Antibody substitutions against a gammaproteobacterial aminopeptidase

The target, an aminopeptidase from Gammaproteobacteria or possibly one domain of it: MGVSQPAKFGEDWSDERVRGYLDRQPPAGDNADFHVLYTAYKHMRADDFARFLGYFLEAGRDIEARNADGQRLRDVIASHPQSAAFVQLLDDTAA

The starting antibody Fv, numbered sequentially along each chain: VH: QVQLQQSGPELVKPGVSVKISCKASGYTFTDYAMYWVKQRPGQGLEWIGWIPPANGDTKYNEKFKGKATLTADTSSSTASMQLSSLTSEDSAVYFCARGEGAAMSYWGQGTSVTVSS VL: DIVLTQSPASLAVSLGQRATISCRASESVTFSDFTLMNWYQQKPGQPPKLLIYRASDLQSGIPARFSGSGSRTDFTLTINPVEADDVATYYCQQYRKHPYTFGSGTKLEIK

Folding the sequences together gives this model.
Amino acid sequence: MGVSQPAKFGEDWSDERVRGYLDRQPPAGDNADFHVLYTAYKHMRADDFARFLGYFLEAGRDIEARNADGQRLRDVIASHPQSAAFVQLLDDTAA
Amino acid sequence: QVQLQQSGPELVKPGVSVKISCKASGYTFTDYAMYWVKQRPGQGLEWIGWIPPANGDTKYNEKFKGKATLTADTSSSTASMQLSSLTSEDSAVYFCARGEGAAMSYWGQGTSVTVSS
Amino acid sequence: DIVLTQSPASLAVSLGQRATISCRASESVTFSDFTLMNWYQQKPGQPPKLLIYRASDLQSGIPARFSGSGSRTDFTLTINPVEADDVATYYCQQYRKHPYTFGSGTKLEIK
């Protein structure tokens, strides 16, 4: 895993940069799969997040992972502004 | 070379529990998830669940919740599965397997569990 | 659960000929451009051995006479040419969603 370069304005992230988010370490006590999903959500545009979810599934990771409050990422972001595309992607992944 | 060495065959009475161990060598144990798979004679393969050894965020096939308990001991590089309240339906060969992601690329030799009635 | 149905349940193939094994999923195992299907070989008394991942990618150390194809719900494992060492049972396995499931198996014999 290398250090990702910031994307230029309007430019899609490289596959290596997107895949690298699978390796983000959670705070102690947090579910690792939830952590990488949330971290990717916070930093990626929807198109990059879609590719991330493919790599996430290939890595055997759990789309139903829950945080300490028992919430999936889908549950956490459902009320966030501008989250509709991400919610759809999470629903498509779980389906 | 990656090796997964499972504990030996078990012949047990109904109603008891058994613990199958899977000792890993030849790689960094905490870098890969360990999968567990059941195979009954003449029947195919069933995914039991998996455990990432670094954090223990174990996932189970719903069919095996309450039956199987997966653990990992990072100090000994050993993954284990406990099977509880054994019945004849639990007689099978059980495999541990290391994932390359969701692809199970290295397998233990299998542990035969026979539950005598 | 995604059910994987393999056909045929068994087949006999002459040495040097082509064997074709089908796996049909009860629902799509694709997500975007990702096809989440593996193939395994299992010989009697041995654990399964990974042959193909991502439906078509050959695992390291597996001979090129093994190939996989397919998308969504219909998948094929092809062995060409068949050699004596290929006598085994073959399983497909999906990892699109939990629980991961395996196909019913196809036993290959030499006639």

Every structure and binding outcome here is computed, and none comes from experiment.

Q: Does the light Arg54Lys + light His98Phe mutant weaken or strengthen association with the target?

A: It is predicted to strengthen it, and replaces the starting design as the reference. In CDR-L2, light Lys54 keeps arginine's salt bridge to target Glu58. In CDR-L3, light Phe98 lies against target Arg61 as well as Asp62, which histidine already touched. The broader contact may explain the gain, though neither substitution is tested alone.

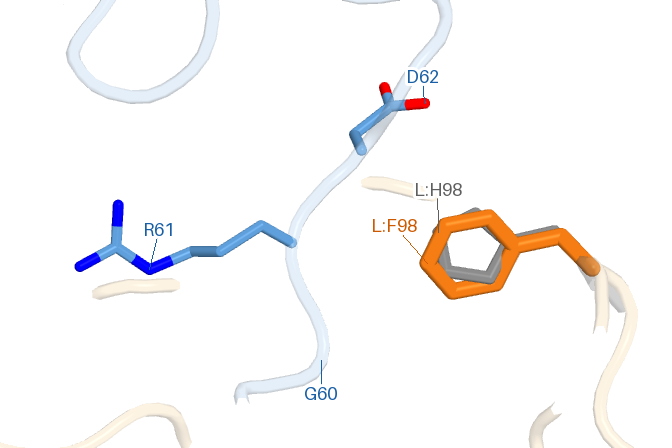
Light His98Phe beside target Gly60, Arg61 and Asp62, with the old side chain gray, the new one orange and target residues blue. The close-ups each come from a single predicted structure, whose polar contacts are dashed; the text goes by what most predictions agree on, which may be fewer bonds.

Q: Is heavy Asp57Gly + light Ser32Ile likely to be harmful to binding?

A: No, it is predicted to be beneficial, and becomes the reference. Heavy position 57, in CDR-H2, gives up a hydrogen bond to target Asn31 and now only grazes it. In CDR-L1, light Ser32 had no stable contact, whereas isoleucine rests on target Ala50. This new hydrophobic contact plausibly outweighs the lost bond.

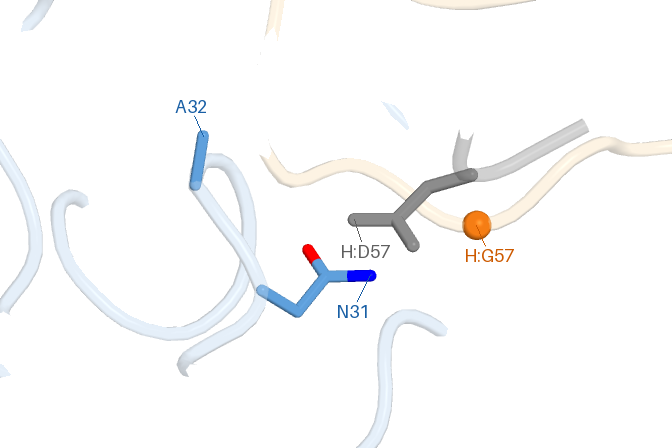
Heavy Asp57Gly near target Asn31 and Ala32.

Q: What is your best estimate of whether heavy Gly101Gln + light Lys97Asn strengthens, weakens or preserves binding?

A: It weakens it, by this estimate, so the reference stays. Heavy Gln101, in CDR-H3, skims target Glu58 and Ala59 as glycine did, but misses Gly60. Light Asn97 retains lysine's hydrogen bond to the target Ala95 backbone. Heavy Trp50 loses contact with target Asp62, but these small changes do not clearly explain the decline.

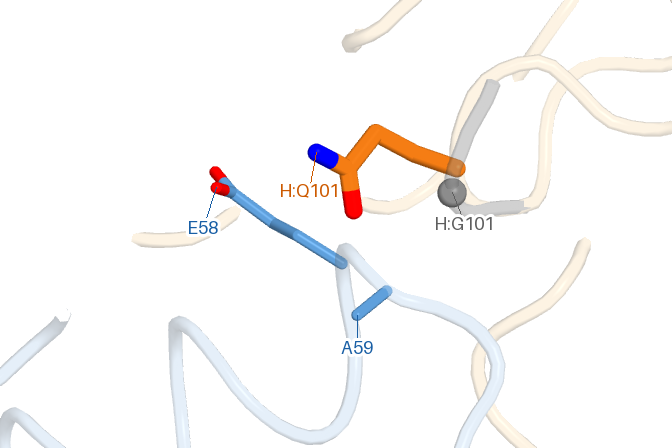
Heavy Gly101Gln near target Glu58 and Ala59.

Q: What does light Phe31Gly + light Phe98Thr do to the strength of the complex?

A: It weakens it greatly in the prediction, and no reliable binding arrangement emerges. In the reference, light Phe31 nestles among target Leu53, Gly54, Leu57, Asp92 and Thr93, all on helices, while light Phe98 covers target Arg61 and Asp62. Removing both rings probably sacrifices too much buried surface.

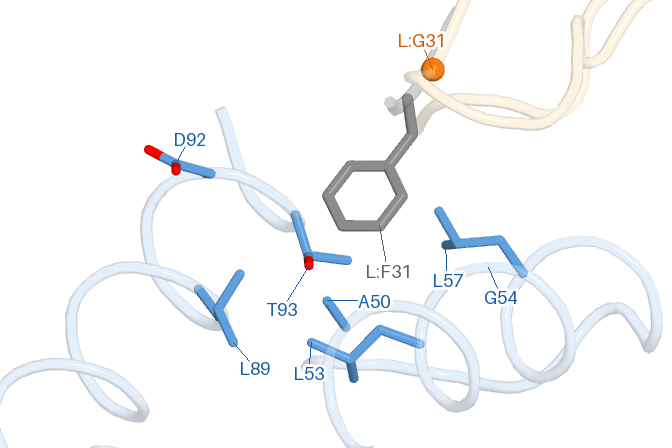
Light Phe31Gly, laid onto the reference pose, with target Ala50, Leu53, Gly54, Leu57, Asp92 and Thr93.

Q: What happens to binding in the heavy Asn55Thr + light Leu36Phe mutant?

A: It likely goes down sharply. Heavy Asn55, in CDR-H2, touched target Pro26 and made a backbone-to-backbone hydrogen bond with target Ala32; threonine merely brushes Ala32. Light Phe36 meets target Leu57 and Glu58 as leucine did, but light Tyr95 loses its contact with Glu58. The larger ring may crowd this area, though the heavy-chain losses could matter as much.

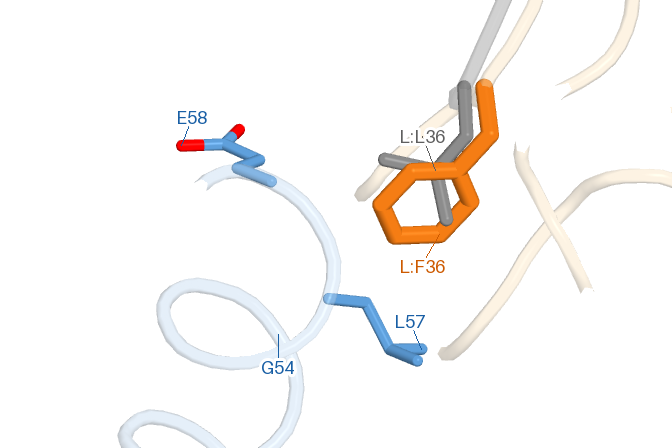
Light Leu36Phe beside target Gly54, Leu57 and Glu58.

Q: Does the light Phe31Tyr + light Tyr100Phe mutant weaken or strengthen the association?

A: It is predicted to weaken it. Light Tyr31 gains contact with target Ala50, including a hydrogen bond to its backbone, but leaves Asp92. Light position 100, in CDR-L3, grazes target Gly60 with either ring. Heavy Trp50 separates from target Asp62 and light Phe34 from target Arg51, although light Lys54 also escapes the like charge of target Arg19. Accommodating the hydroxyl at light 31 may shift the fit unfavorably.

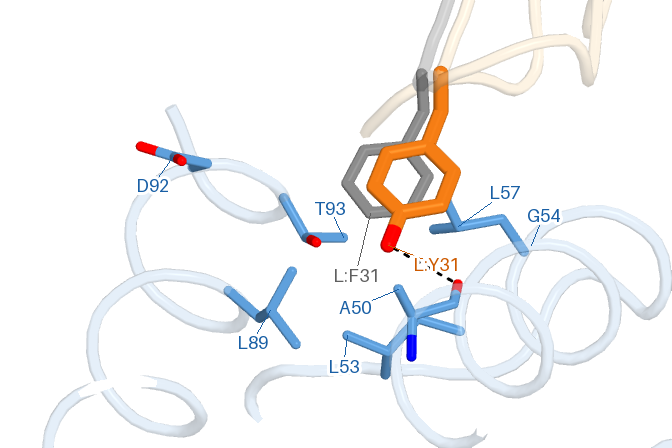
Light Phe31Tyr among target Ala50, Leu53, Gly54, Leu57, Asp92 and Thr93.

Q: Is light Tyr95Glu + light Phe98Tyr likely to harm binding?

A: Yes, it is predicted to be very harmful. Light Tyr95, in CDR-L3, leaned on target Glu58; glutamate hardly reaches Leu57 or Glu58 and probably brings repulsion between the two acids. Light Tyr98 hydrogen-bonds to the target Gly60 backbone and keeps Asp62, but loses Arg61. Heavy Trp50 also leaves target Asp62.

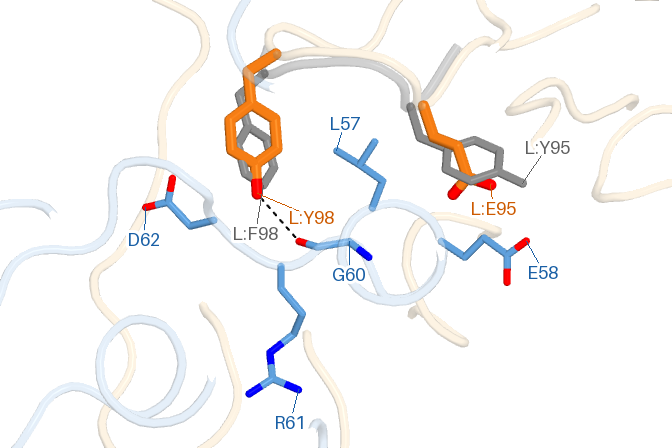
Light Tyr95Glu + light Phe98Tyr with target Leu57, Glu58, Gly60, Arg61 and Asp62.

Q: Would you estimate that light Phe34Trp + light Arg96Val strengthens, weakens or preserves binding?

A: It weakens it severely, by this estimate, leaving the antibody's placement uncertain. In the reference, light Phe34 of CDR-L1 lies along target Arg51, Gly54, Tyr55 and Glu58, where tryptophan may be too bulky. Light Arg96 hydrogen-bonds to the backbone of target Asp92 and Thr93, which a valine side chain cannot do. Either change could be responsible.

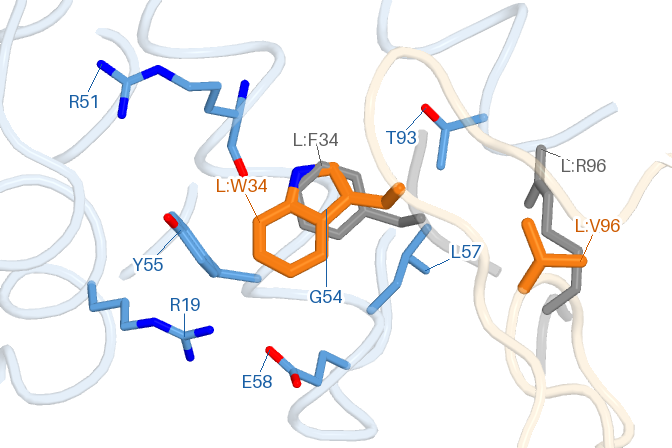
Light Phe34Trp + light Arg96Val with target Arg51, Gly54, Tyr55, Glu58 and Thr93.

Q: What does heavy Gly101Arg + light Phe34Arg do to the strength of the complex?

A: It is computed to weaken it greatly, again without a dependable bound structure. Heavy Gly101 only skirted target Glu58, Ala59 and Gly60, where a long side chain may not fit. At light 34, arginine replaces the ring lying along the target helix and could bring positive charge near target Arg51.

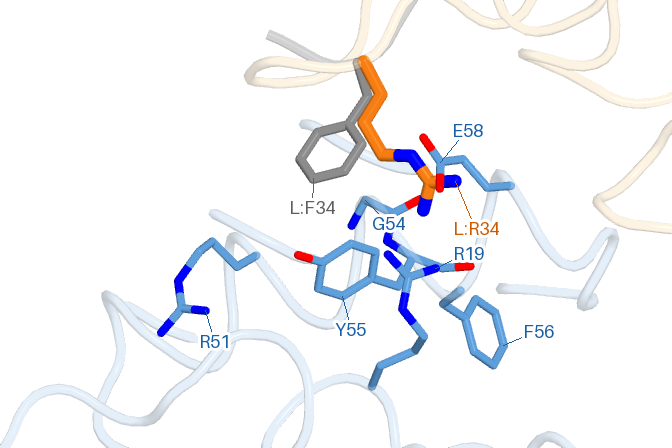
Light Phe34Arg, laid onto the reference pose, with target Arg19, Arg51, Gly54, Tyr55 and Glu58.

Q: What happens to binding with heavy Pro52Lys + heavy Gly57Asp?

A: It likely goes up, and this mutant becomes the reference. Heavy Pro52, in CDR-H2, made no lasting contact; lysine forms a salt bridge with target Asp33, despite the nearby like charge of target Arg61. The restored heavy Asp57 rests against target Asn31 and hydrogen-bonds to the Ala32 backbone. Heavy Trp50 trades contact with target Asp62 for a hydrogen bond to the Gly60 backbone. Together, these polar links seem to secure CDR-H2.

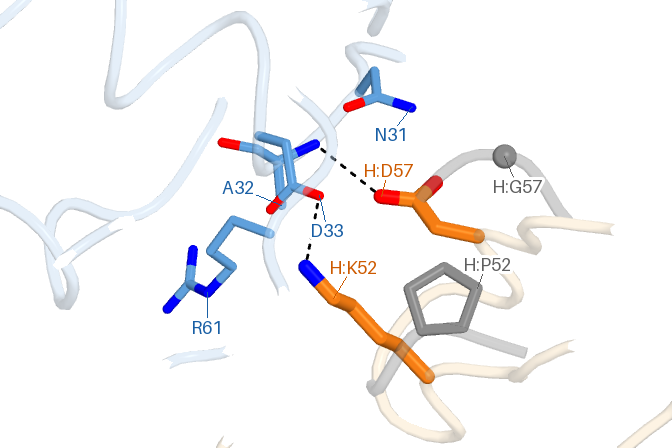
Heavy Pro52Lys + heavy Gly57Asp with target Asn31, Ala32, Asp33 and Arg61.

Q: Does the light Ile32Leu + light Tyr95Arg mutant weaken or strengthen the association?

A: The prediction is that it weakens it. Light Leu32 still contacts target Ala50. Light Arg95 replaces tyrosine's close fit against target Glu58 with a hydrogen bond to its backbone, without forming a salt bridge. Light Tyr100 gains a hydrogen bond to the target Gly60 backbone. Mutants with either charge at light 95 fare worse, suggesting that the ring matters.

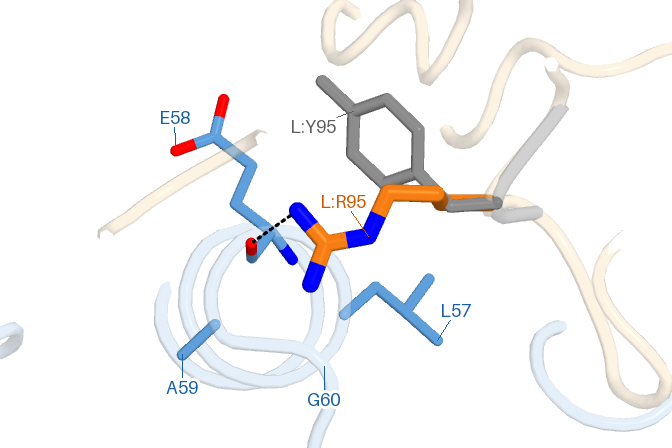
Light Tyr95Arg near target Leu57, Glu58, Ala59 and Gly60.

Q: Is light Ile32Val + light Tyr100Ile likely to be harmful?

A: Yes, it likely harms binding. Light Val32, one carbon shorter, no longer holds target Ala50, and light Ile100 loses tyrosine's faint contact with target Leu57 and Gly60. Light Tyr95 gains contact with target Gly60 and a hydrogen bond to the Glu58 backbone. However, heavy Trp50 and Ala102 lose their bonds to those backbones, and light Phe31 leaves target Asp92. Light Tyr100 may help position its neighbors.

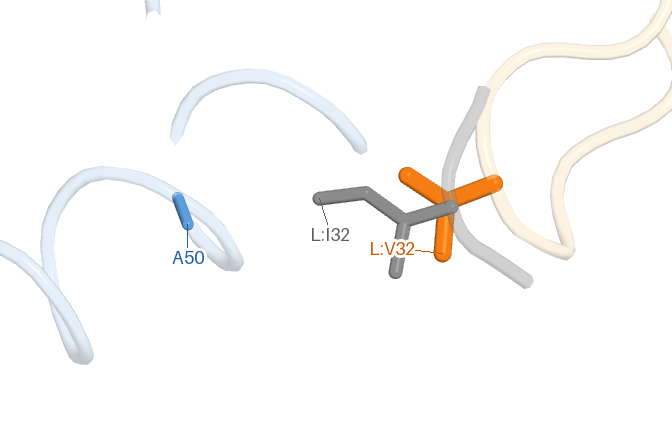
Light Ile32Val beside target Ala50.

Q: By your best estimate, does light Leu36Pro + light Arg96Lys strengthen, weaken or preserve binding?

A: It weakens it substantially, by this estimate. Proline abandons light Leu36's contacts with target Leu57 and Glu58 and may distort CDR-L1. Light Lys96 bonds to the target Asp92 backbone but misses Thr93, perhaps because it lacks arginine's forked hydrogen-bonding head. Heavy Asp57 also releases target Asn31 and Ala32. Gains elsewhere, including a salt bridge from heavy Lys59 to target Glu64, do not compensate.

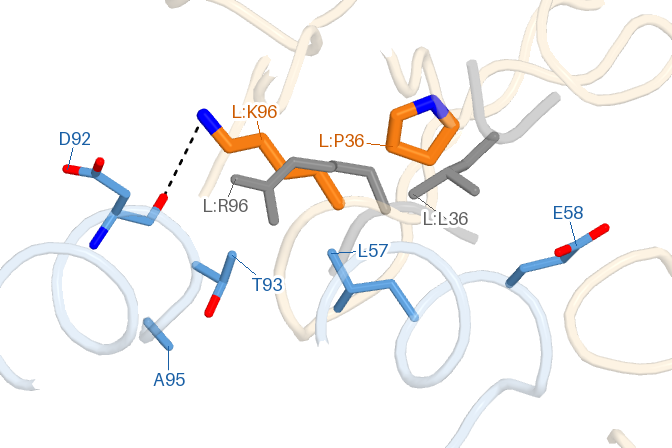
Light Leu36Pro + light Arg96Lys with target Leu57, Glu58, Asp92, Thr93 and Ala95.

Q: What does heavy Ala102Gly + light Tyr100Ala do to the strength of the complex?

A: It is expected to weaken it. Heavy Ala102, in CDR-H3, made a backbone-to-backbone hydrogen bond with target Glu58, which glycine loses, possibly through added flexibility. Light Ala100 makes no stable contact. As with light Ile100, light Tyr95 gains contacts while heavy Trp50 loses its bond to target Gly60 and light Phe31 leaves target Asp92. The repetition suggests a supporting role for the ring at light 100.

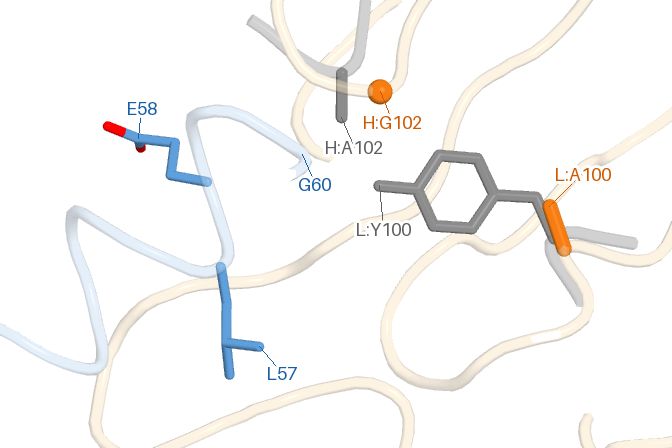
Heavy Ala102Gly + light Tyr100Ala near target Leu57, Glu58 and Gly60.

Q: What happens to binding in the heavy Ala102Arg + light Phe31Glu mutant?

A: It likely falls steeply, and the complex cannot be modelled with confidence. Glutamate at light 31 would place a charge where phenylalanine sat among target Leu53, Leu57 and the acidic Asp92. Arginine at heavy 102 may disrupt alanine's close backbone approach to target Glu58.

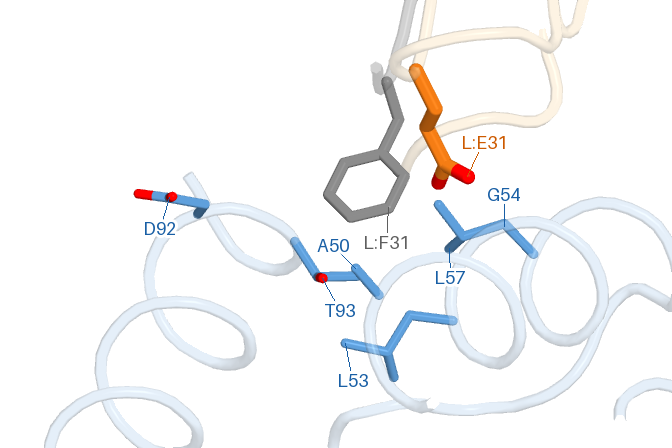
Light Phe31Glu, laid onto the reference pose, with target Ala50, Leu53, Gly54, Leu57, Asp92 and Thr93.

Q: Does the heavy Gly101Pro + light Ile32Val mutant weaken or strengthen the association?

A: It is predicted to weaken it. Heavy Pro101 brushes target Glu58 and Ala59 but loses glycine's slight contact with Gly60. Light Val32 again falls short of target Ala50. That lost contact is a plausible cause, as is stiffening of CDR-H3.

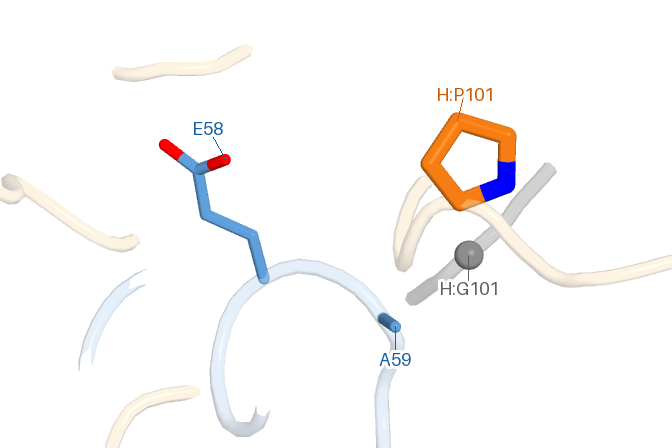
Heavy Gly101Pro near target Glu58 and Ala59.

Q: Is heavy Tyr35Phe + heavy Ala102Met likely to harm binding?

A: Yes, the predicted harm is large. Without its hydroxyl, heavy position 35 in CDR-H1 stops grazing target Gly60. Heavy Met102 lies against target Ala59 and Gly60 but forfeits the backbone bond to Glu58. Heavy Asp57 loses target Asn31 and Ala32, and light Lys54 fits less closely against target Glu58. The bulkier methionine may push the partners out of alignment.

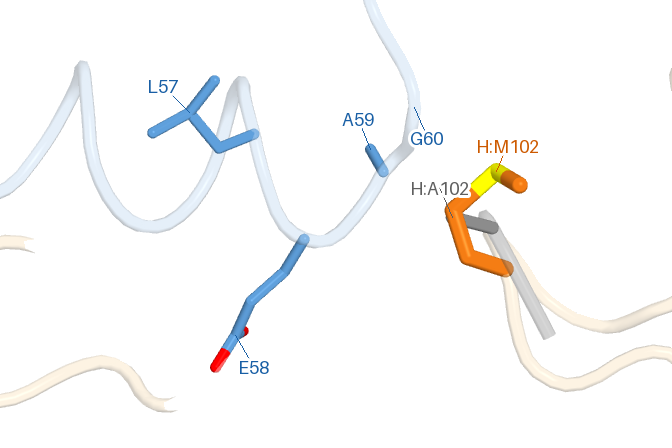
Heavy Ala102Met with target Leu57, Glu58, Ala59 and Gly60.

Q: Which design is best overall?

A: The last reference, which carries heavy Pro52Lys + light Ser32Ile + light Arg54Lys + light His98Phe, with heavy Asp57 restored. It is predicted to bind far better than the starting design, and its interface is modelled with confidence.

Its sequence: VH: QVQLQQSGPELVKPGVSVKISCKASGYTFTDYAMYWVKQRPGQGLEWIGWIKPANGDTKYNEKFKGKATLTADTSSSTASMQLSSLTSEDSAVYFCARGEGAAMSYWGQGTSVTVSS VL: DIVLTQSPASLAVSLGQRATISCRASESVTFIDFTLMNWYQQKPGQPPKLLIYKASDLQSGIPARFSGSGSRTDFTLTINPVEADDVATYYCQQYRKFPYTFGSGTKLEIK

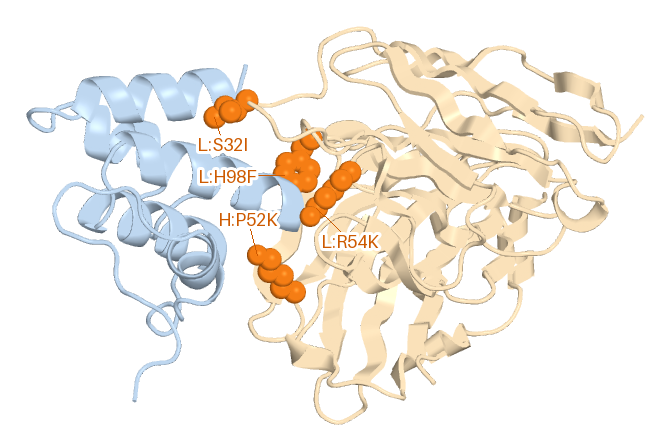
The final complex, with the target pale blue, the antibody pale orange and side chains that differ from the start as orange spheres.

Q: What does this target want from a binder?

A: Against the target's helices, the predictions favor well-fitted hydrophobic side chains: phenylalanine at light 31 and 34, isoleucine at light 32 and leucine at light 36. Around target Glu58, they favor a positive charge at light 54, tyrosine at light 95, and the small heavy Gly101 and Ala102, the latter making a backbone hydrogen bond. Light Phe98 covers target Arg61 and Asp62, and light Tyr100 appears to support its neighbors.

The favored polar links join light Arg96 to the backbone of target Asp92 and Thr93, heavy Lys52 to target Asp33, heavy Lys59 to target Asp62, heavy Asp57 to the target Ala32 backbone, and heavy Trp50 to the target Gly60 backbone.

The predictions argue against charges at light 31, 34 or 95, shrinking light 32 or 100, and adding bulk at light 34 and 36 or heavy 101 and 102. Every mutant carries two substitutions, so these preferences for single positions remain inferences.